A binder for the DinI-like family protein from Klebsiella faces a mostly helical site where hydrophobic side chains lie among acidic, basic and neutral polar ones. Covering the hydrophobic groups also strips water from their polar neighbours, which then need new partners. The binder here is a nanobody (VHH). All structures and effects on binding described below are computed, not measured.

Target sequence: MDIVINVQKSLVEEVAPGKVEVYIAELKNRLALFYPSAEITVTAEERRNYIKVNDPVNITDEQTVSTITDEIFNSGEWRYL

Starting nanobody sequence: QLQLVETGGGLVKPGGSLRLSCVVSGFTLGVYPMAWVRQAPGKELEWVSTIVSLRGITYYEDSVRGRFTISTDNAKNTLYLQMSSLKPEDTAVYYCARVRYYDPSRLSLYDPWGQGTQVTVSS

Co-folded model of the target and the binder:
């Protein structure tokens, strides 16, 4: 199972200037709690956000990854790391 | 201000039951793995049980499997541990904790922790 995420760099910089790499690390660490055997790739580019889950174990895995990703961004704890 | 508050501990005779509660504020309980961890007098912390609500999965330490049940009530943002068939070796301070970090060398890291509730199983 592979998890591929792009985050739109400008959105991250808007809410937490200089914290893009911190956010990337937080996404990887938190997703590993739920999917410890998955290969997780997170990039930060100017193109729009996307999430892709390849070879899911359950048909709900992509929605679960999306839910976790939204909670991490919206909680904002990563901005103070 | 993240906060975990355990309640429900007390003195119980062997074979008895208790239900521990952990009220969570400052984050949504269901979107993190949540755990119970205990510390017996003079011993190191021992993991008891974990719930991964988003995946519908529960885990138990071998000595409590079949006796303890971990659960959540998302409407109350509350984690529970139903303990039955209690034994003297279950005597410990019980902590609820959020599983926040994955560490392959240590399996998991917890942040935040509750302050704990004492469970004493004695004749």
């Amino acid at each position: 199972m592979d998890i591929v995420i792009n985050v739109q760099k400008s959105l991250v910089e808007e809410v937490a200037p200089g914290k893009v790499e911190v956010y990337i690390a937080e996404l990887k660490n938190r997703l590993a709690l739920f999917y410890p055997s998955a290969e997780i790739t997170v990039t930060a580019e100017e193109r729009r956000n996307y999430i892709k889950v390849n070879d899911p174990v359950n048909i709900t895995d992509e929605q679960t990854v999306s839910t976790i990703t939204d909670e991490i961004f919206n909680s904002g704890e990563w901005r103070y790391l | 201000q993240l906060q975990l508050v355990e309640t429900g501990g007390g003195l119980v005779k062997p074979g008895g039951s208790l239900r521990l509660s952990c009220v969570v504020s400052g984050f949504t309980l269901g979107v993190y793995p949540m755990a119970w961890v205990r510390q017996a007098p003079g011993k190191e912390l021992e993991w008891v049980s974990t719930i991964v609500s988003l995946r519908g999965i529960t885990y138990y330490e071998d000595s409590v499997r079949g006796r303890f049940t971990i659960s959540t009530d998302n409407a109350k943002n509350t984690l529970y541990l139903q303990m039955s068939s209690l034994k003297p070796e279950d005597t410990a301070v019980y902590y609820c904790a959020r599983v926040r970090y994955y560490d392959p060398s240590r399996l998991s890291l917890y942040d935040p922790w509750g302050q704990g509730t004492q469970v004493t199983v004695s004749s």

Residues are numbered sequentially along each chain, not by an antibody scheme, and belong to the nanobody unless marked as the target's. Each trial is compared with the parent sequence, the best design up to that point.

## Trial 1: R98H

R98H replaces a CDR3 arginine with the shorter, mostly neutral histidine. The starting design cannot be placed reliably on the target, so R98 has no assignable partners. The modelled interaction gets weaker, and the change is dropped. The variant's placement is also uncertain, so a cost from lost charge or reach is only a conjecture.

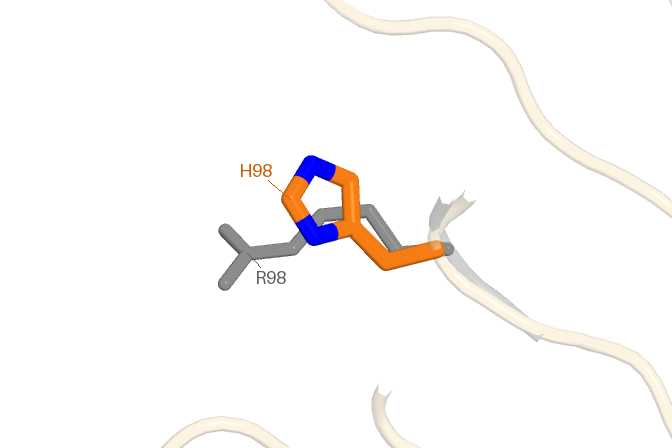
R98H with the old binder laid onto the new pose and no target residue near enough to draw; close-ups show old side chains in gray, new ones in orange and target residues in blue. Only one of the repeated predictions is pictured each time, with dashes for its possible hydrogen bonds; the discussion ignores those that don't recur across predictions.

## Trial 2: R100Q

R100Q exchanges another CDR3 arginine, its contacts likewise undefined, for a neutral amide. The result is a weaker modelled interaction, and R100 stays. The positive charge may be useful, but neither design gives a dependable structure in which to check.

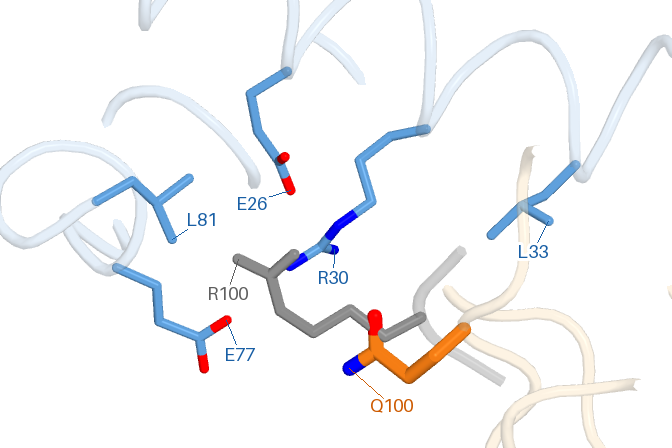
R100Q with target residues E26, R30, L33, E77 and L81.

## Trial 3: R55F

In CDR2, R55F puts an aromatic ring in place of an arginine with no established partners. The modelled interaction weakens, leaving the starting design as the parent sequence. The binding geometry remains unresolved, so a preference for a flexible, charged side chain is a tentative reading.

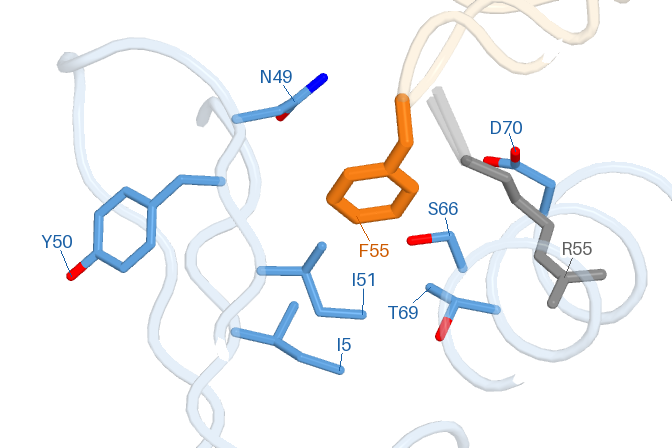
R55F with the old binder laid onto the new pose, showing target residues I5, N49, Y50, I51, S66, T69 and D70.

## Trial 4: Y102V

Y102V replaces a CDR3 tyrosine, whose contacts are unknown, with a small, β-branched valine. The modelled interaction gets much stronger, and the change is carried forward.

The nanobody now adopts a well-defined position. V102 lies against target A32 and L33, and its backbone forms a hydrogen bond with target N29. A compact hydrophobic side chain probably lets the loop approach this helix closely enough for the backbone to engage, where tyrosine may have been too bulky.

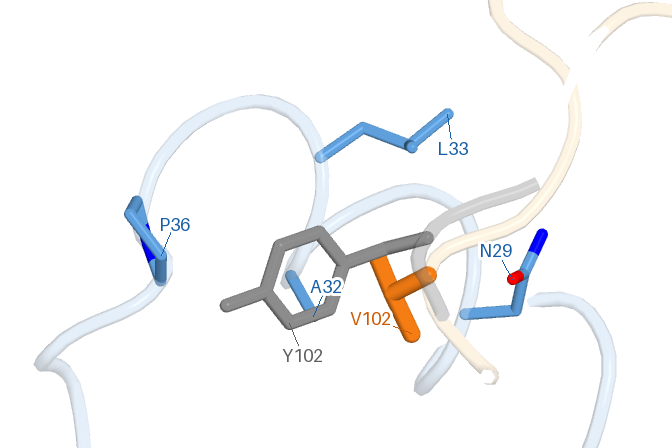
Y102V with target residues N29, A32, L33 and P36.

## Trial 5: Y101E+R106K

Y101E+R106K introduces an acid and exchanges one base for another, both in CDR3. In the parent sequence, Y101 only grazes target N29 and L33, and R106 makes no persistent contact. The modelled interaction becomes much weaker, and neither change is kept. The variant has no reliable placement, and this trial alone cannot divide the loss between the changes.

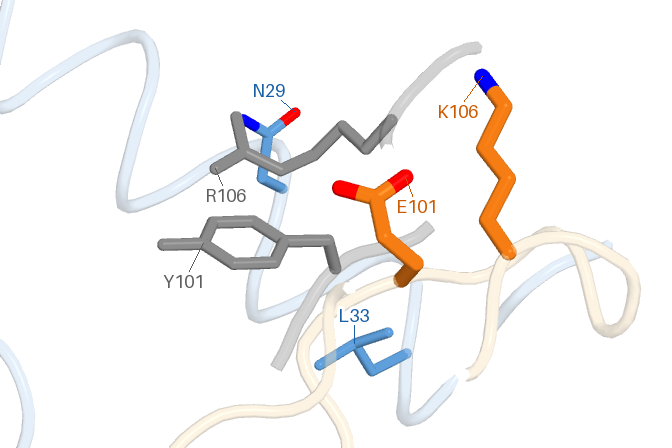
Y101E+R106K with target residues N29 and L33.

## Trial 6: V102P

V102P substitutes proline for the valine that rests on target A32 and L33 and bonds through its backbone to target N29. This greatly weakens the modelled interaction, so valine stays. No defined complex remains. Proline is close to valine in size but lacks a backbone NH and restricts the chain's angles, either of which could disrupt the approach to the helix.

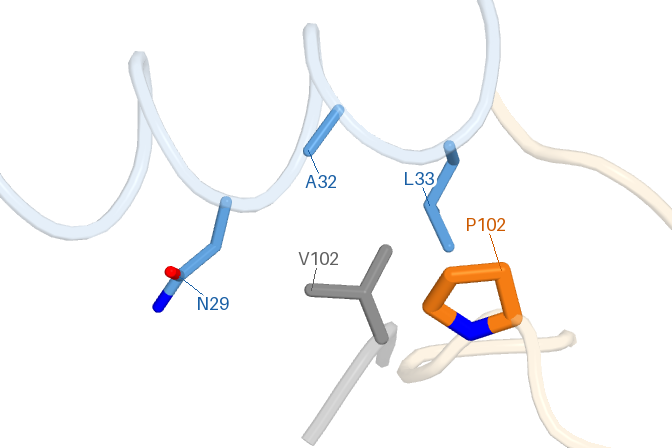
V102P with target residues N29, A32 and L33.

## Trial 7: Y101G

Y101G removes the CDR3 side chain that brushes target N29 and L33. A much weaker modelled interaction follows, and the change is discarded. The nanobody's position becomes uncertain. The tyrosine's slight contacts do not explain so large a loss; it may support the shape of the loop, which glycine would leave more flexible.

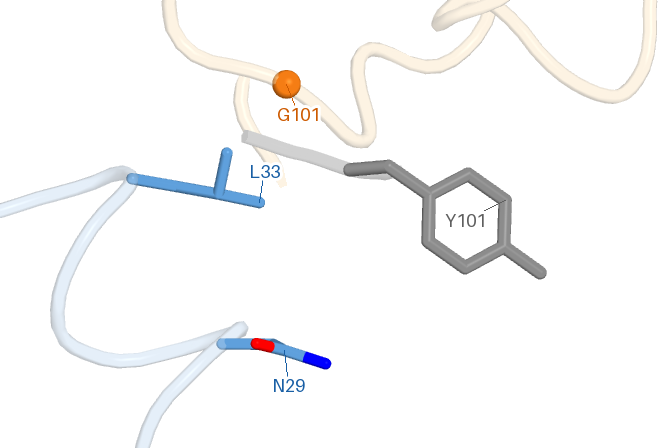
Y101G with target residues N29 and L33.

## Trial 8: Y32R+Y101F

Y32R+Y101F alters two loops. Y32, in CDR1, lies against target R30 and hydrogen-bonds to it and to target E77, while Y101 skims target N29 and L33. The modelled interaction gets much weaker, and both tyrosines are retained.

New contacts cannot be assigned. An arginine at position 32 could be repelled by target R30, and phenylalanine lacks the hydroxyl of Y101, but neither change is tested alone.

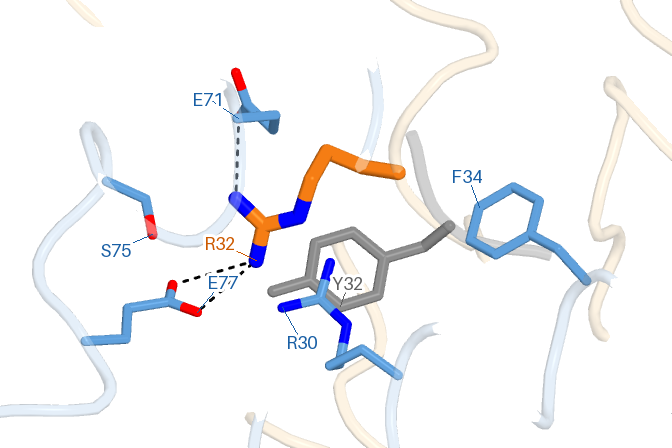
Y32R with target residues R30, F34, E71, S75 and E77.

## Trial 9: V52A

V52A trims the CDR2 valine that contacts target F34 down to a methyl side chain. The modelled interaction is far weaker, and the parent sequence stands. The variant no longer settles into a clear position. Alanine is probably too short to cover the phenyl ring, leaving a gap in the hydrophobic packing.

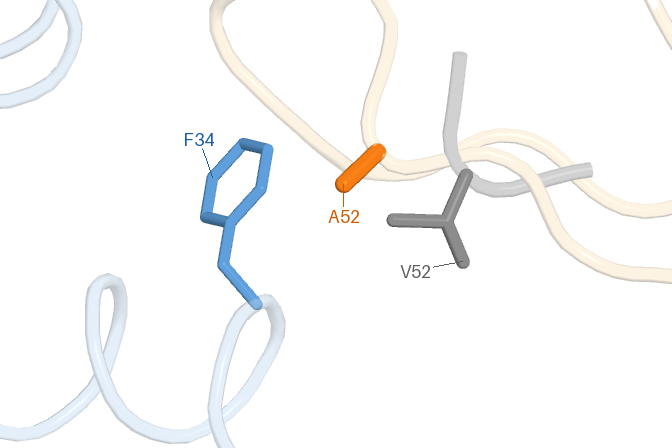
V52A with target residue F34.

## Trial 10: Y101N

Y101N places a small amide where the CDR3 tyrosine lightly meets target N29 and L33. The modelled interaction weakens sharply, and the change is not kept. No trustworthy geometry emerges, but the result suggests that the ability to form hydrogen bonds is not enough to stand in for tyrosine.

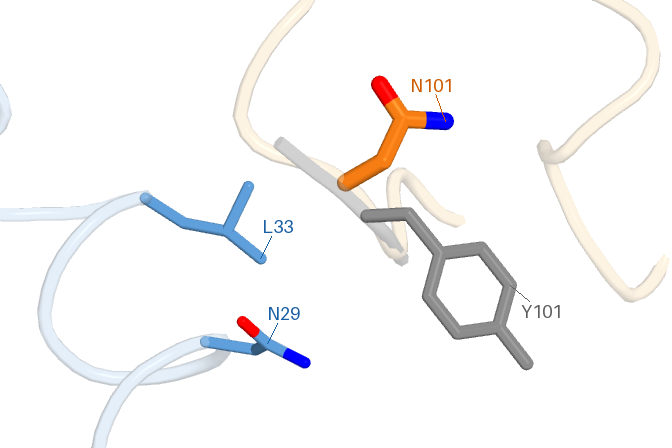
Y101N with target residues N29 and L33.

## Trial 11: Y101E

Y101E, now without R106K, puts a carboxylate in place of the ring that grazes target N29 and L33. The modelled interaction gets much weaker, and Y101 remains. The complex is again poorly defined. This change could by itself account for the loss in trial 5, though that does not show R106K to be harmless. Since glycine, asparagine and glutamate all fare badly, losing the tyrosine is the likely common cause.

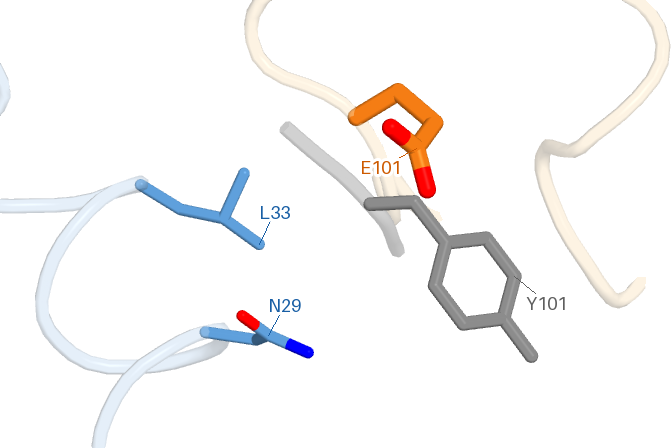
Y101E with target residues N29 and L33.

## Trial 12: P33N

P33N replaces the CDR1 proline that sits against target L33 and F34 with asparagine. The outcome is a far weaker modelled interaction, so proline stays. The variant cannot be positioned with confidence. Proline plausibly supplies both a rigid backbone and a nonpolar surface, whereas an amide would be costly to bury against these hydrophobic residues.

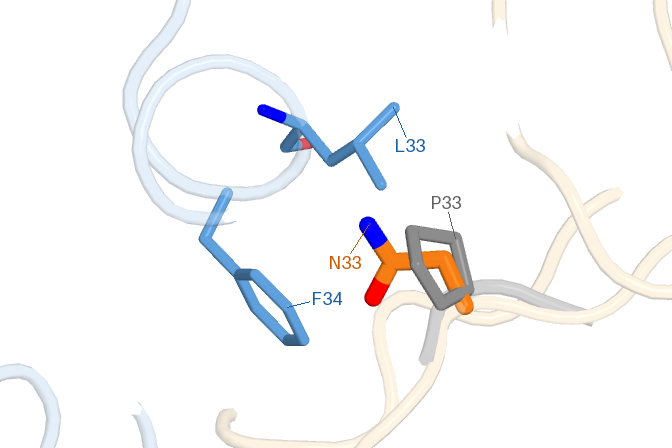
P33N with the variant laid onto the earlier design's pose, showing target residues L33 and F34.

## Trial 13: Y32I+Y101W

Y32I+Y101W makes a CDR1 position aliphatic and enlarges a CDR3 ring. Y32 contacts target R30 and hydrogen-bonds to it and to target E77; Y101 has only marginal contact with target N29 and L33. Together the changes make the modelled interaction much weaker, and both are dropped.

The variant has no dependable structure on the target. Isoleucine may lack the flat face suited to target R30, or tryptophan may crowd CDR3, but the effects cannot be separated.

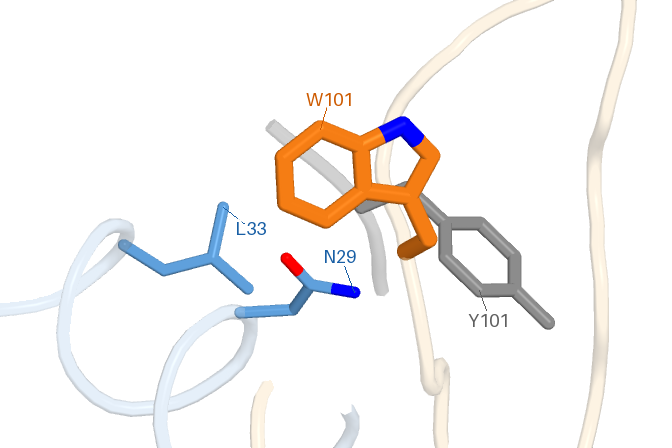
Y101W with target residues N29 and L33.

## Trial 14: V102L

V102L lengthens the CDR3 side chain that meets target A32 and L33, beside the backbone hydrogen bond to target N29. The modelled interaction becomes far weaker, and valine is retained. The binding geometry is no longer clear. Taken with tyrosine and proline, leucine suggests that this position has little spare room and needs a compact side chain on an ordinary backbone.

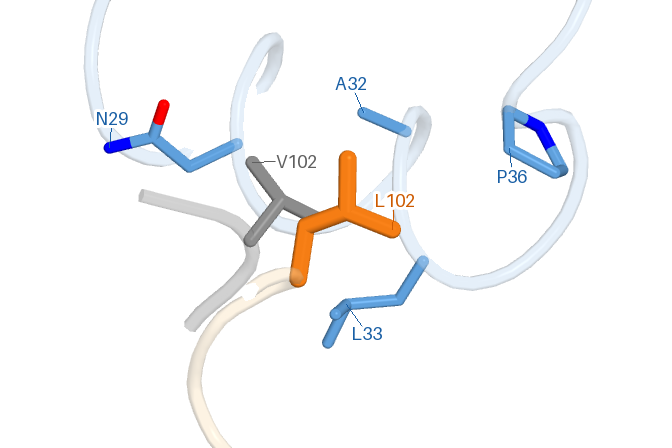
V102L with target residues N29, A32, L33 and P36.

## Trial 15: V31T+Y32W

V31T+Y32W changes adjacent CDR1 residues. V31 touches target E71 and forms a backbone hydrogen bond with target R30, while Y32 rests on that arginine and hydrogen-bonds to it and to target E77. The modelled interaction gets stronger, and both changes enter the parent sequence.

T31 keeps the valine's contacts. W32 gives up the tyrosine's hydrogen bonds but extends across target R30 and L33. The broader ring may repay the lost bonds with better packing, and threonine may suit an acidic neighbour better than valine does. Neither change can be credited separately.

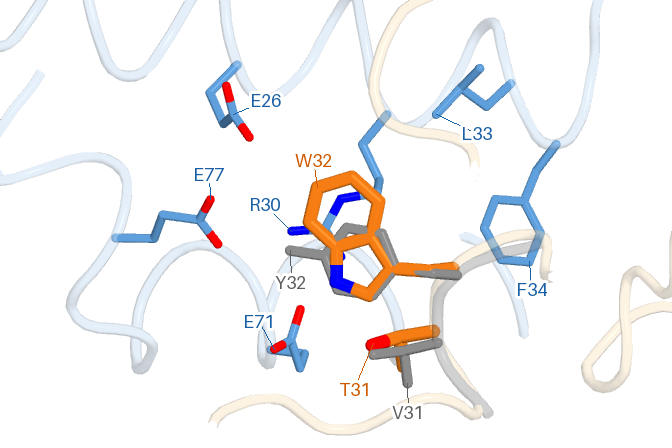
V31T+Y32W with target residues E26, R30, L33, F34, E71 and E77.

## Trial 16: V52L

V52L adds a carbon to the CDR2 side chain that contacts target F34. A stronger modelled interaction results, and the change is carried forward. L52 still lies against target F34, while nearby L54 loses its own contact with that ring. The order of alanine, valine and leucine suggests that a longer aliphatic side chain fills this space more completely.

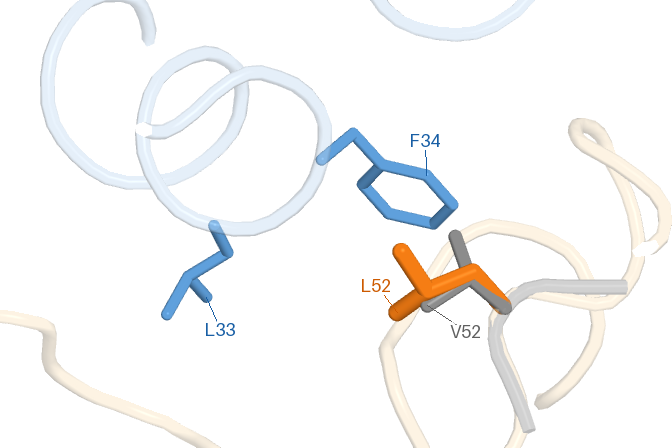
V52L with target residues L33 and F34.

## Trial 17: T31S

T31S removes a methyl group in CDR1. In the current parent sequence, T31 bonds through its backbone to target R30, and both touches and hydrogen-bonds to target E71. The modelled interaction weakens, so threonine stays.

S31 preserves these contacts, which therefore do not explain the loss. Elsewhere, L54 leaves target T64 and T67 and returns to target F34. Threonine's branch may help set how the nanobody sits across the site.

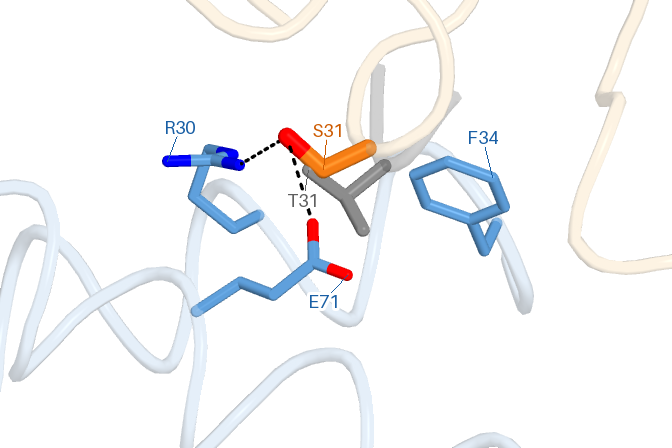
T31S with target residues R30, F34 and E71.

## Trial 18: R55K

R55K exchanges one basic residue for another in CDR2. R55 lies along target F34 and Y35 and hydrogen-bonds to the backbone of target F34. The modelled interaction is essentially unchanged, and the parent sequence keeps arginine.

K55 reproduces those contacts, and T31 gains a hydrogen bond to target R30. Either base can apparently offer a long aliphatic stem and a terminal hydrogen-bond donor, a combination that the phenylalanine of trial 3 lacks.

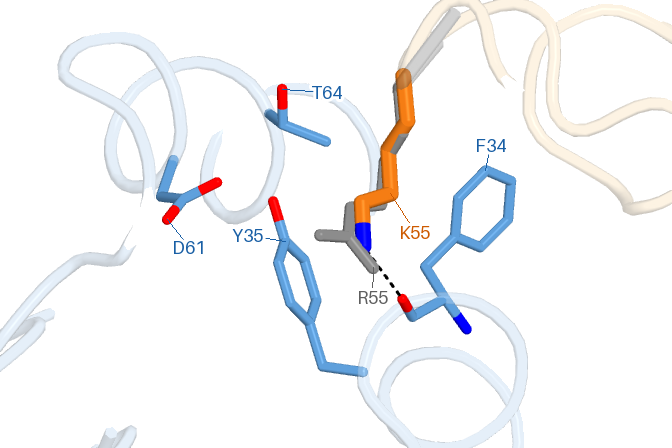
R55K with target residues F34, Y35, D61 and T64.

## Trial 19: R100K

R100K makes the same exchange in CDR3, where R100 forms a salt bridge with target E26 and a backbone hydrogen bond with target N29. The modelled interaction gets much weaker, and arginine is retained.

K100 keeps the backbone bond but loses the salt bridge. V102 also loses its hydrogen bond to target N29 and its contact with target A32. Since glutamine is also unfavorable here, the reach and planar, multi-donor head of arginine probably matter beyond charge alone, holding this stretch of CDR3 against the helix.

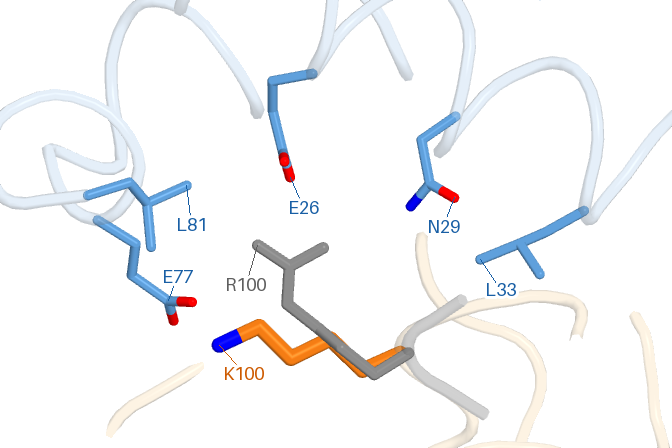
R100K with target residues E26, N29, L33, E77 and L81.

## The final design and the target's preferences

The best design is that of trial 16, which carries V31T+Y32W+V52L+Y102V. Its modelled interaction is much stronger than that of the starting design, and its interface is predicted with confidence.

Final nanobody sequence: QLQLVETGGGLVKPGGSLRLSCVVSGFTLGTWPMAWVRQAPGKELEWVSTILSLRGITYYEDSVRGRFTISTDNAKNTLYLQMSSLKPEDTAVYYCARVRYVDPSRLSLYDPWGQGTQVTVSS

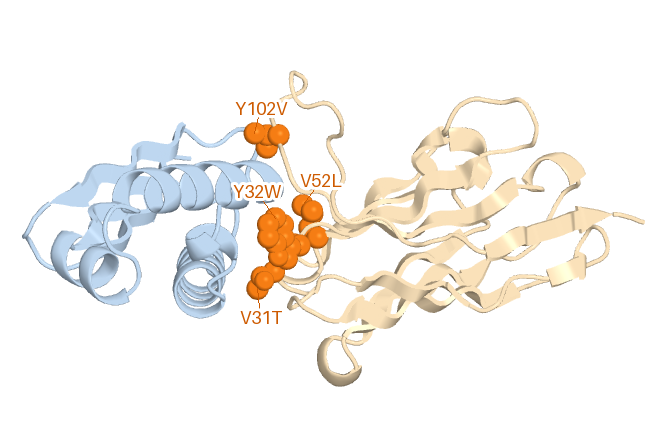
The whole final complex, with the target in pale blue, the binder in pale orange and the side chains that differ from the start as orange spheres.

The predictions favor close hydrophobic packing around target A32, L33 and F34 from all three loops: a compact valine at 102, proline at 33, leucine at 52 and an aromatic ring at 32, best as tryptophan alongside T31. L54 extends the packing to target T64, T67 and I68.

Around this patch, they favor matched polar partners. R100 and R98 form salt bridges with target E26 and E77, respectively, and T31 hydrogen-bonds to target E71. The nanobody backbone engages target R30 from position 31 and target N29 from positions 100 and 102. Position 55 accepts either arginine or lysine against target F34 and Y35.

The predictions argue against larger side chains or proline at 102, alanine at 52, serine at 31, asparagine at 33 and phenylalanine at 55. They favor keeping R98 and R100, the latter even over lysine. They also favor keeping Y101, which makes little direct contact, yet whose replacement accompanies a much weaker modelled interaction in every variant tried.